Biochemist: The target is a bacterial HPr family phosphocarrier protein, with this sequence: MNRLFKNVVIINDLGLHARAAAMVSKIVQNAAAGVWMMKDGERIDAASVLDILTLAGSKGSKIRIEIEDPSDSDILDELASLIENGFGE

The starting nanobody, numbered sequentially along its chain, is: QVQLQESGGGLVQAGGSLRLSCAASGRTFSISSMGWFRQAPGTEREFVAAINRVFSNAYYADSVKGRFTISIDKAKNTVYLQMNSLKPEDTAVYYCAASDPSGKRKAKEYWGQGTQVTVSS

Predicted starting complex, target first:
């Protein structure tokens, strides 16, 4: 059960705004290798708050989260859960 | 190493316009995004606008949507913030930021020294 990606949908009204981006970046800082997010074919480094914001992820946006190293599967799950729970909003 | 140099700040009357510039120099080839934050006295630094260098997607804080426009000259690694319909609430030090993701778990972020924008009524 080694997943290198998960697909999630933004559910909170504010979407991937500054606080949400900061929460993502903070989790990614614990990763062993690269973590990426993709929306509409545009792929960004999830360690970067600025890059996350430029995805412009609004409510209903389909986001793919990718990890490079299988040892980061807990990071992948934590990020997916954060987004699926609407960043606690 | 990346250095960011802001320009274009100043004093302007409410309803007026101002254009900020931020030139990135140094090892700029891996910069993925640039943007603007601002900080008024006694407040936390807040996000204003960002633009992705590769995709040219722009994103704005709700408080500036429709009034501010971010743009980038990719060849010069220079980001601009056109600020229209300025309000006293826009008074702040405006900081340029740039992101170098490097493909690692920690992105490197660079910050300018800030430029003061003062909007008088």
């Amino acid at each position: 059960m080694n997943r290198l990606f998960k697909n999630v949908v933004i559910i909170n009204d504010l979407g991937l705004h500054a606080r949400a981006a900061a929460m993502v970046s903070k989790i990614v800082q614990n990763a062993a290798a690269g973590v990426w997010m993709m929306k509409d074919g545009e792929r960004i480094d999830a360690a970067s708050v600025l890059d996350i914001l430029t995805l412009a992820g609004s409510k209903g946006s389909k986001i793919r989260i990718e990890i490079e190293d299988p040892s980061d599967s807990d990071i992948l799950d934590e990020l997916a859960s954060l987004i699926e729970n609407g960043f606690g909003e | 190493q990346v250095q960011l140099q802001e320009s274009g700040g100043g004093l302007v009357q409410a309803g007026g316009s101002l254009r900020l510039s931020c030139a990135a120099s140094g090892r700029t080839f891996s910069i993925s995004s640039m943007g603007w934050f601002r900080q008024a006295p006694g407040t936390e630094r807040e996000f204003v606008a960002a633009i992705n260098r590769v995709f040219s997607n722009a994103y704005y804080a709700d408080s500036v949507k429709g009034r501010f426009t971010i743009s980038i000259d990719k060849a010069k690694n220079t980001v601009y913030l056109q600020m229209n319909s300025l309000k006293p609430e826009d008074t702040a030090v405006y900081y340029c930021a740039a992101s170098d993701p490097s493909g690692k778990r920690k992105a490197k972020e660079y910050w300018g020294q800030g430029t003061q924008v003062t909007v008088s009524s």

Structural biologist: All structures and outcomes here come from computation, so better and worse refer to predictions, not measured affinities.

Biochemist: How does predicted affinity change with S32R, in the binder's CDR1?

Structural biologist: It falls. S32 makes a hydrogen bond to target D51. Arginine reaches further, forming salt bridges with target E42 and D51, packing against I44 and T54, and adding hydrogen bonds. But the pose shifts, and although new contacts form elsewhere, binder N52 loses its bond to target T54 and binder F55 leaves target E42. Accommodating the long side chain may cost more than its charge earns. The starting design remains the running best.

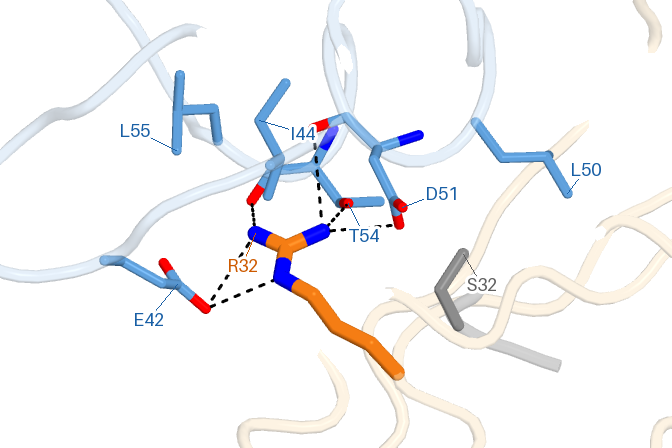
S32R near target E42, I44, D51 and T54, with the old side chain gray, the new one orange and target residues blue. The close-ups each come from a single predicted structure, whose polar contacts are dashed; some don't hold up in repeat predictions, and the text doesn't count them.

Biochemist: Is predicted binding preserved, improved or reduced following S33D+R105G?

Structural biologist: Greatly reduced, and the complex cannot be modelled with confidence. In CDR1, S33 sits against target L50 and hydrogen-bonds to D51, so aspartate would bring like charges together. In CDR3, glycine removes the arginine that rests on target A31 and A32 and bonds to the A31 backbone. Either edit could be responsible.

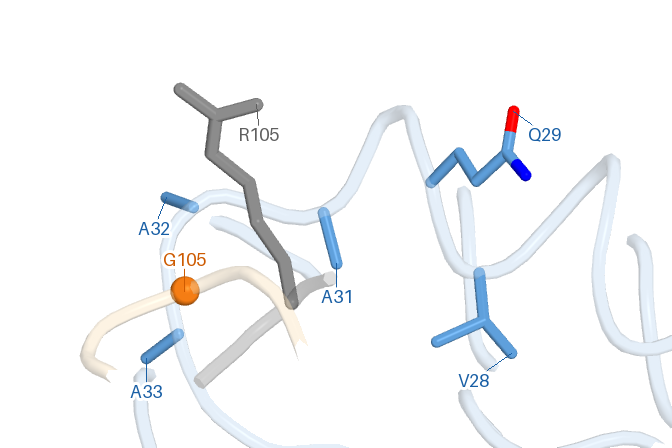
R105G, laid onto the earlier design's pose, near target A31 and A32.

Biochemist: How would A50D+F55L, both in CDR2, change engagement with the target?

Structural biologist: They sharply weaken predicted engagement, leaving no reliable pose. Binder A50 only grazes target L50 and T54, and aspartate may put a charge where water cannot easily reach it. Leucine at 55 also removes the ring lying against target E42 and R43. This variant cannot separate those effects.

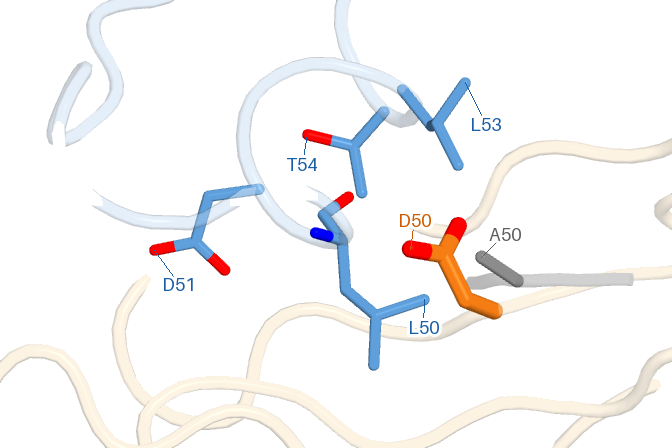
A50D beside target L50, D51, L53 and T54.

Biochemist: What does F55Y do to predicted affinity?

Structural biologist: It rises. Tyrosine keeps the packing against target E42 and replaces packing on R43 with a hydrogen bond to that residue's backbone. Both belong to a strand, whose exposed backbone plausibly suits a ring carrying a hydroxyl. Binder R105 loses its bond to target A31, but F55Y still becomes the running best.

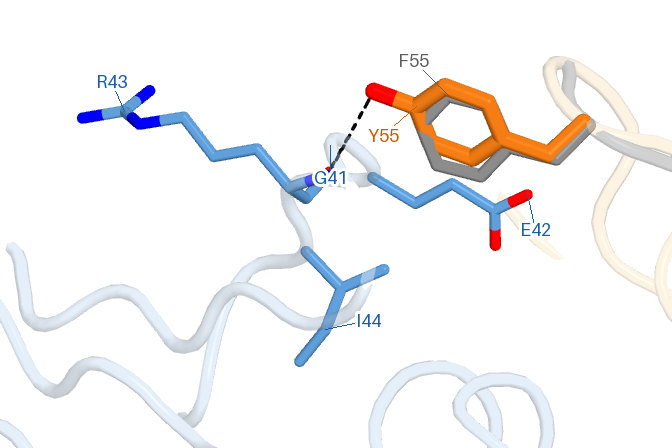
F55Y beside target E42 and R43.

Biochemist: With Y55R on that design, is predicted binding preserved, improved or reduced?

Structural biologist: Strongly reduced. Arginine still lies against target E42 and forms a salt bridge with it, but the bond to the R43 backbone goes. Despite some gains elsewhere, binder N52 loses its bond to target T54, and binder S33 its packing on target D51. An opposite charge apparently cannot replace the ring, so Y55 stays.

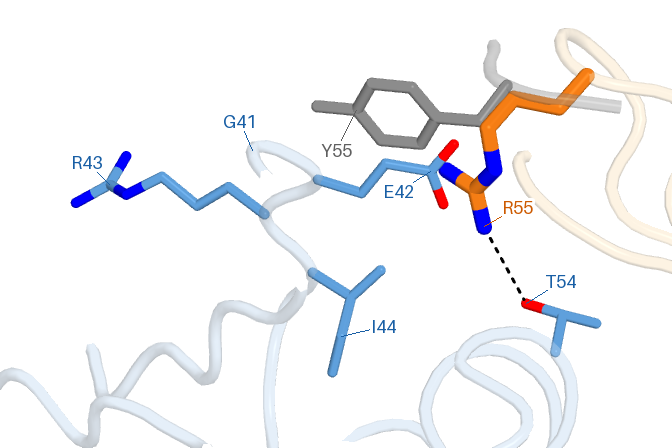
Y55R near target E42, R43 and T54.

Biochemist: How would S32N affect engagement?

Structural biologist: It weakens predicted engagement. Serine's hydrogen bond to target D51 disappears, and asparagine makes only glancing contact there. An amide can donate hydrogen bonds too, but it probably lacks the short hydroxyl's geometry. S32 is retained.

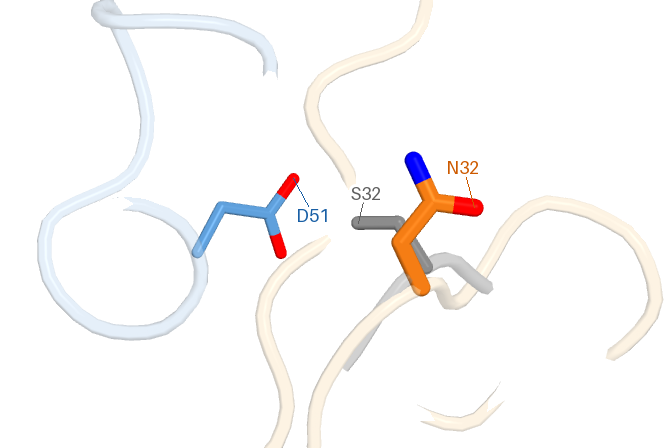
S32N beside target D51.

Biochemist: Describe the change in predicted affinity from S33F.

Structural biologist: It falls steeply, with no dependable pose to inspect. Serine fits against L50 and D51 on a target helix while bonding to D51. Phenylalanine cannot make that bond and is probably too large for the space.

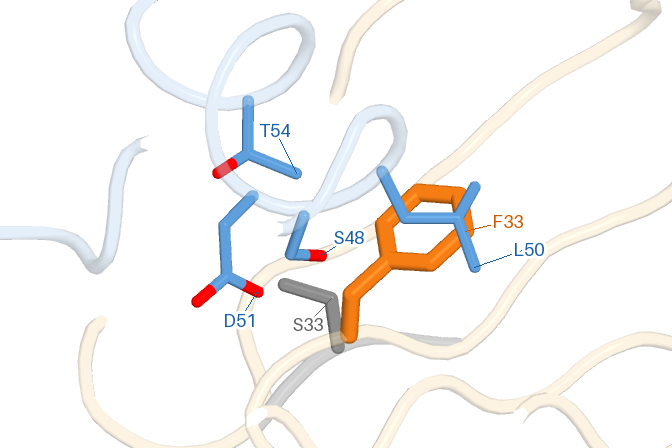
S33F, laid onto the earlier design's pose, near target L50, D51 and T54.

Biochemist: Does A50N preserve, improve or reduce predicted binding?

Structural biologist: It reduces it greatly, and again the placement of the binder is uncertain. This time the edit at binder position 50 stands alone and carries no charge. Alanine's light contact with target L50 and T54 evidently does not mean there is room to spare. Extra bulk or buried polarity could explain both this and the aspartate variant.

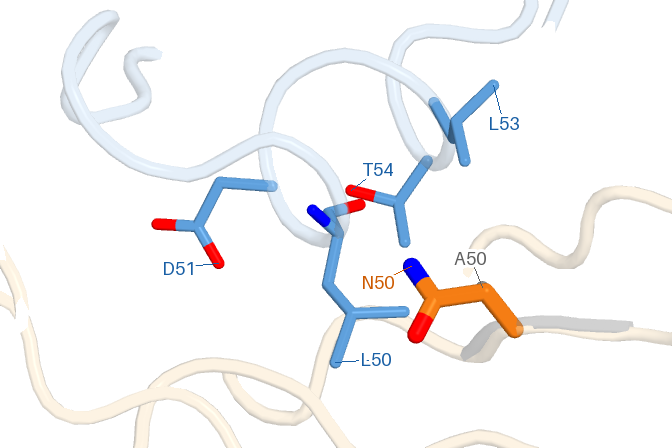
A50N, laid onto the earlier design's pose, near target L50, L53 and T54.

Biochemist: What would S33L do to engagement?

Structural biologist: It severely weakens predicted engagement, and no trustworthy pose emerges. Leucine might seem a natural partner for target L50, but it gives up serine's hydrogen bond to D51 and adds bulk. Every replacement tried at 33 is larger and lacks the hydroxyl, so size and bonding may both matter.

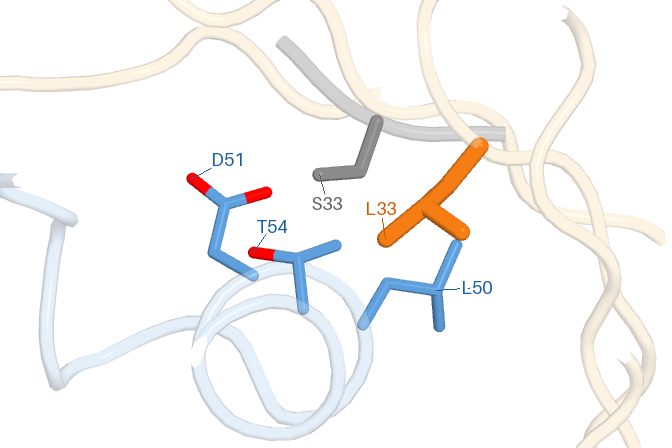
S33L near target L50, D51 and T54.

Biochemist: Back in CDR2, how does predicted affinity respond to Y55V?

Structural biologist: It falls a long way. Valine still touches target E42 but cannot bond to the R43 backbone, and binder N52 loses its bond to target T54. A short, branched side chain seems a poor substitute for the broad ring.

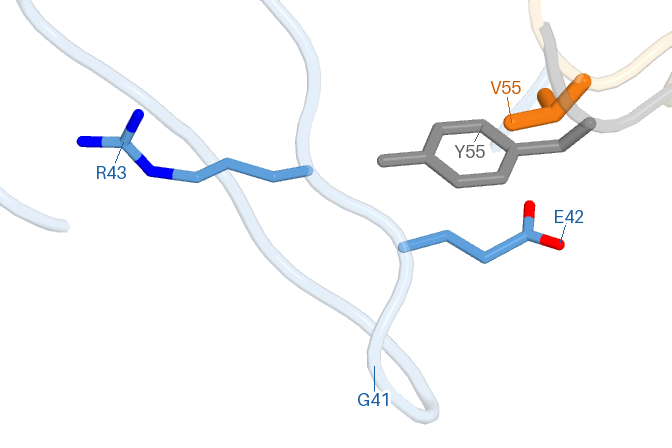
Y55V beside target G41, E42 and R43.

Biochemist: Is predicted binding preserved, improved or reduced after Y59R, also in CDR2?

Structural biologist: Reduced. In the running best, Y59 packs against target H17, L53 and A56. Arginine keeps the L53 and A56 contacts and bonds to the backbones of L16 and L53, but loses H17. Those new bonds apparently do not repay the loss of aromatic packing.

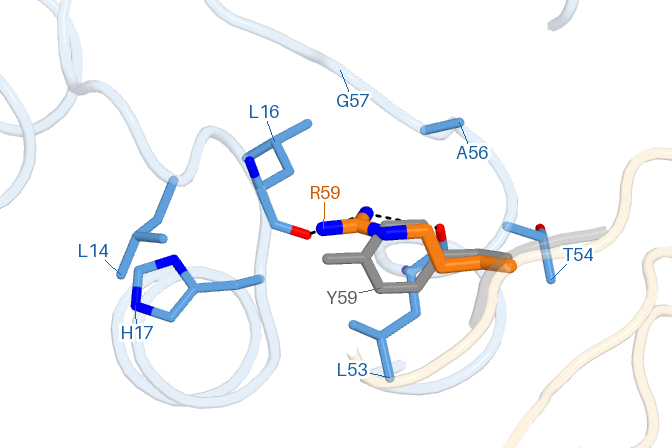
Y59R among target L16, H17, L53 and A56.

Biochemist: How would Y55L alter engagement?

Structural biologist: It weakens predicted engagement substantially. Leucine retains contact with target E42 and loses the bond to the R43 backbone. Phenylalanine also lacks that bond, yet going from it to tyrosine is a smaller step than this drop. Together with arginine and valine, this suggests that the flat ring matters, with the hydroxyl as a bonus.

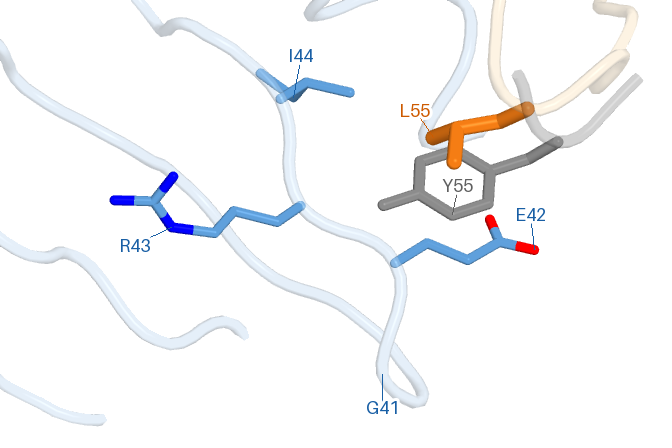
Y55L beside target E42 and R43.

Biochemist: What happens to predicted affinity with Y59I?

Structural biologist: It falls. Isoleucine packs against target L53 and A56 and picks up T54, but like arginine it misses H17. Tyrosine may be favored because it spans the gap between the helix carrying L53 and the loop carrying H17. The running best still carries only F55Y.

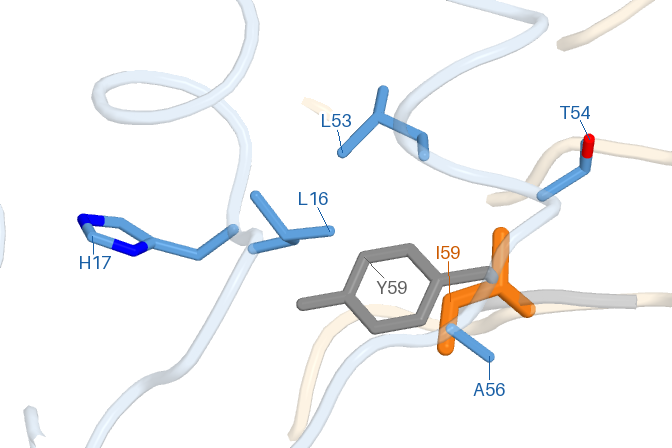
Y59I near target H17, L53, T54 and A56.

Biochemist: Does N57S, in CDR2, preserve, improve or reduce predicted binding?

Structural biologist: It improves it. Serine hydrogen-bonds to target E42 just as asparagine does, and over in CDR3, binder R105 picks up packing against target A31. The smaller side chain may make its bond more comfortably, but the contacts do not clearly explain the gain. The running best is now F55Y+N57S.

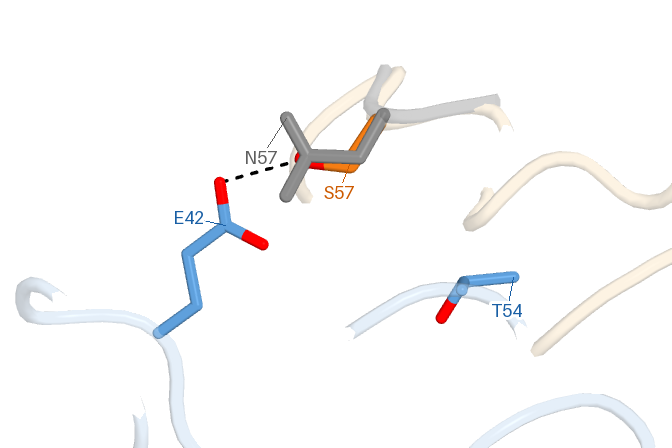
N57S near target E42 and T54.

Biochemist: How would N52Y, in the same loop, change engagement?

Structural biologist: It greatly weakens predicted engagement. Asparagine both touches and hydrogen-bonds to target T54. Tyrosine spreads across target I44, D51 and T54 but loses the bond. Binder Y55 gains packing on target R43, while binder S33 and Y59 lose packing on target D51 and H17, respectively. The ring probably disturbs a close fit, and N52 stays.

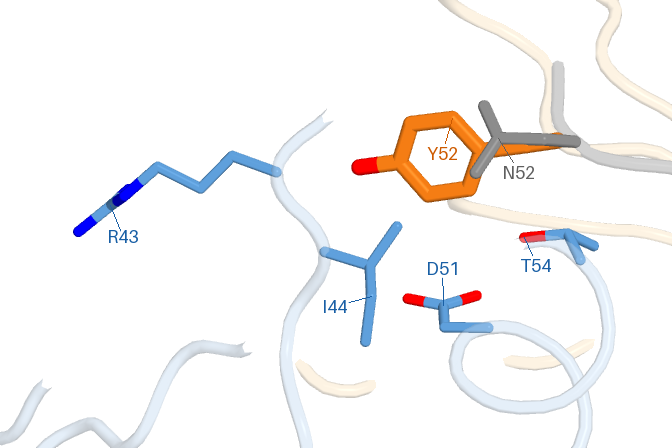
N52Y among target I44, D51 and T54.

Biochemist: Describe the change in predicted affinity from D100A+P101R, in CDR3.

Structural biologist: It rises. Proline simply rests against target D45, whereas arginine forms a salt bridge with it and packs against W36, a good chemical match for an acid beside an aromatic ring. Neither aspartate nor alanine at 100 makes steady contact, though removing a negative charge could help near this acidic surface.

The loop's other contacts change too. Binder K106 gains packing on target A47 and a bond to the A31 backbone, and the backbone of binder A107 bonds to target D45. Binder R105 leaves target Q29 and A31, and A107 leaves target S48. Neither edit can take the credit alone, and both join the running best.

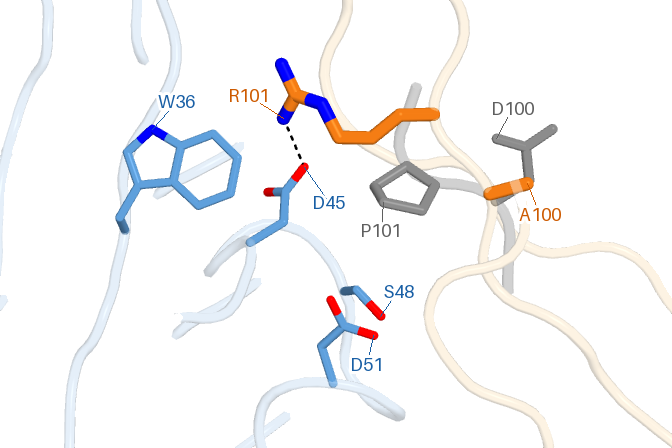
D100A+P101R near target W36, D45, S48 and D51.

Biochemist: Which design is best overall?

Structural biologist: F55Y+N57S+D100A+P101R, which is predicted to bind far better than the start and has a confidently modelled interface.

Its sequence is: QVQLQESGGGLVQAGGSLRLSCAASGRTFSISSMGWFRQAPGTEREFVAAINRVYSSAYYADSVKGRFTISIDKAKNTVYLQMNSLKPEDTAVYYCAASARSGKRKAKEYWGQGTQVTVSS

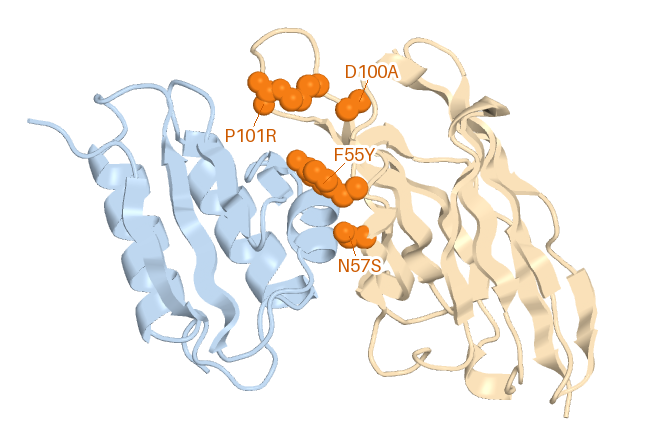
The final complex, with the target pale blue, the binder pale orange and side chains that differ from the start as orange spheres.

Biochemist: What does this target want from a binder?

Structural biologist: At the target helix carrying L50, D51, L53 and T54, the predictions favor a close fit with small side chains. Binder S32 and S33 bond to D51, N52 bonds to T54, and position 50 does best as alanine. Binder F37 and F47 cover target L50 and L53, and binder S99 bonds to target S48, though none of those three is varied here.

Around that center, they favor tyrosine at binder 55 for target E42 and the R43 backbone, serine at 57 for E42, and tyrosine at 59 for H17, L53 and A56. In CDR3 they favor alanine at 100 together with arginine at 101, which meets target W36 and D45, while binder K106 and A107 hold the neighboring surface.

They disfavor added bulk at binder positions 32, 33, 50 and 52, and loss of the rings at 55 and 59. Even a new salt bridge can accompany weaker predicted binding when the existing fit is disturbed.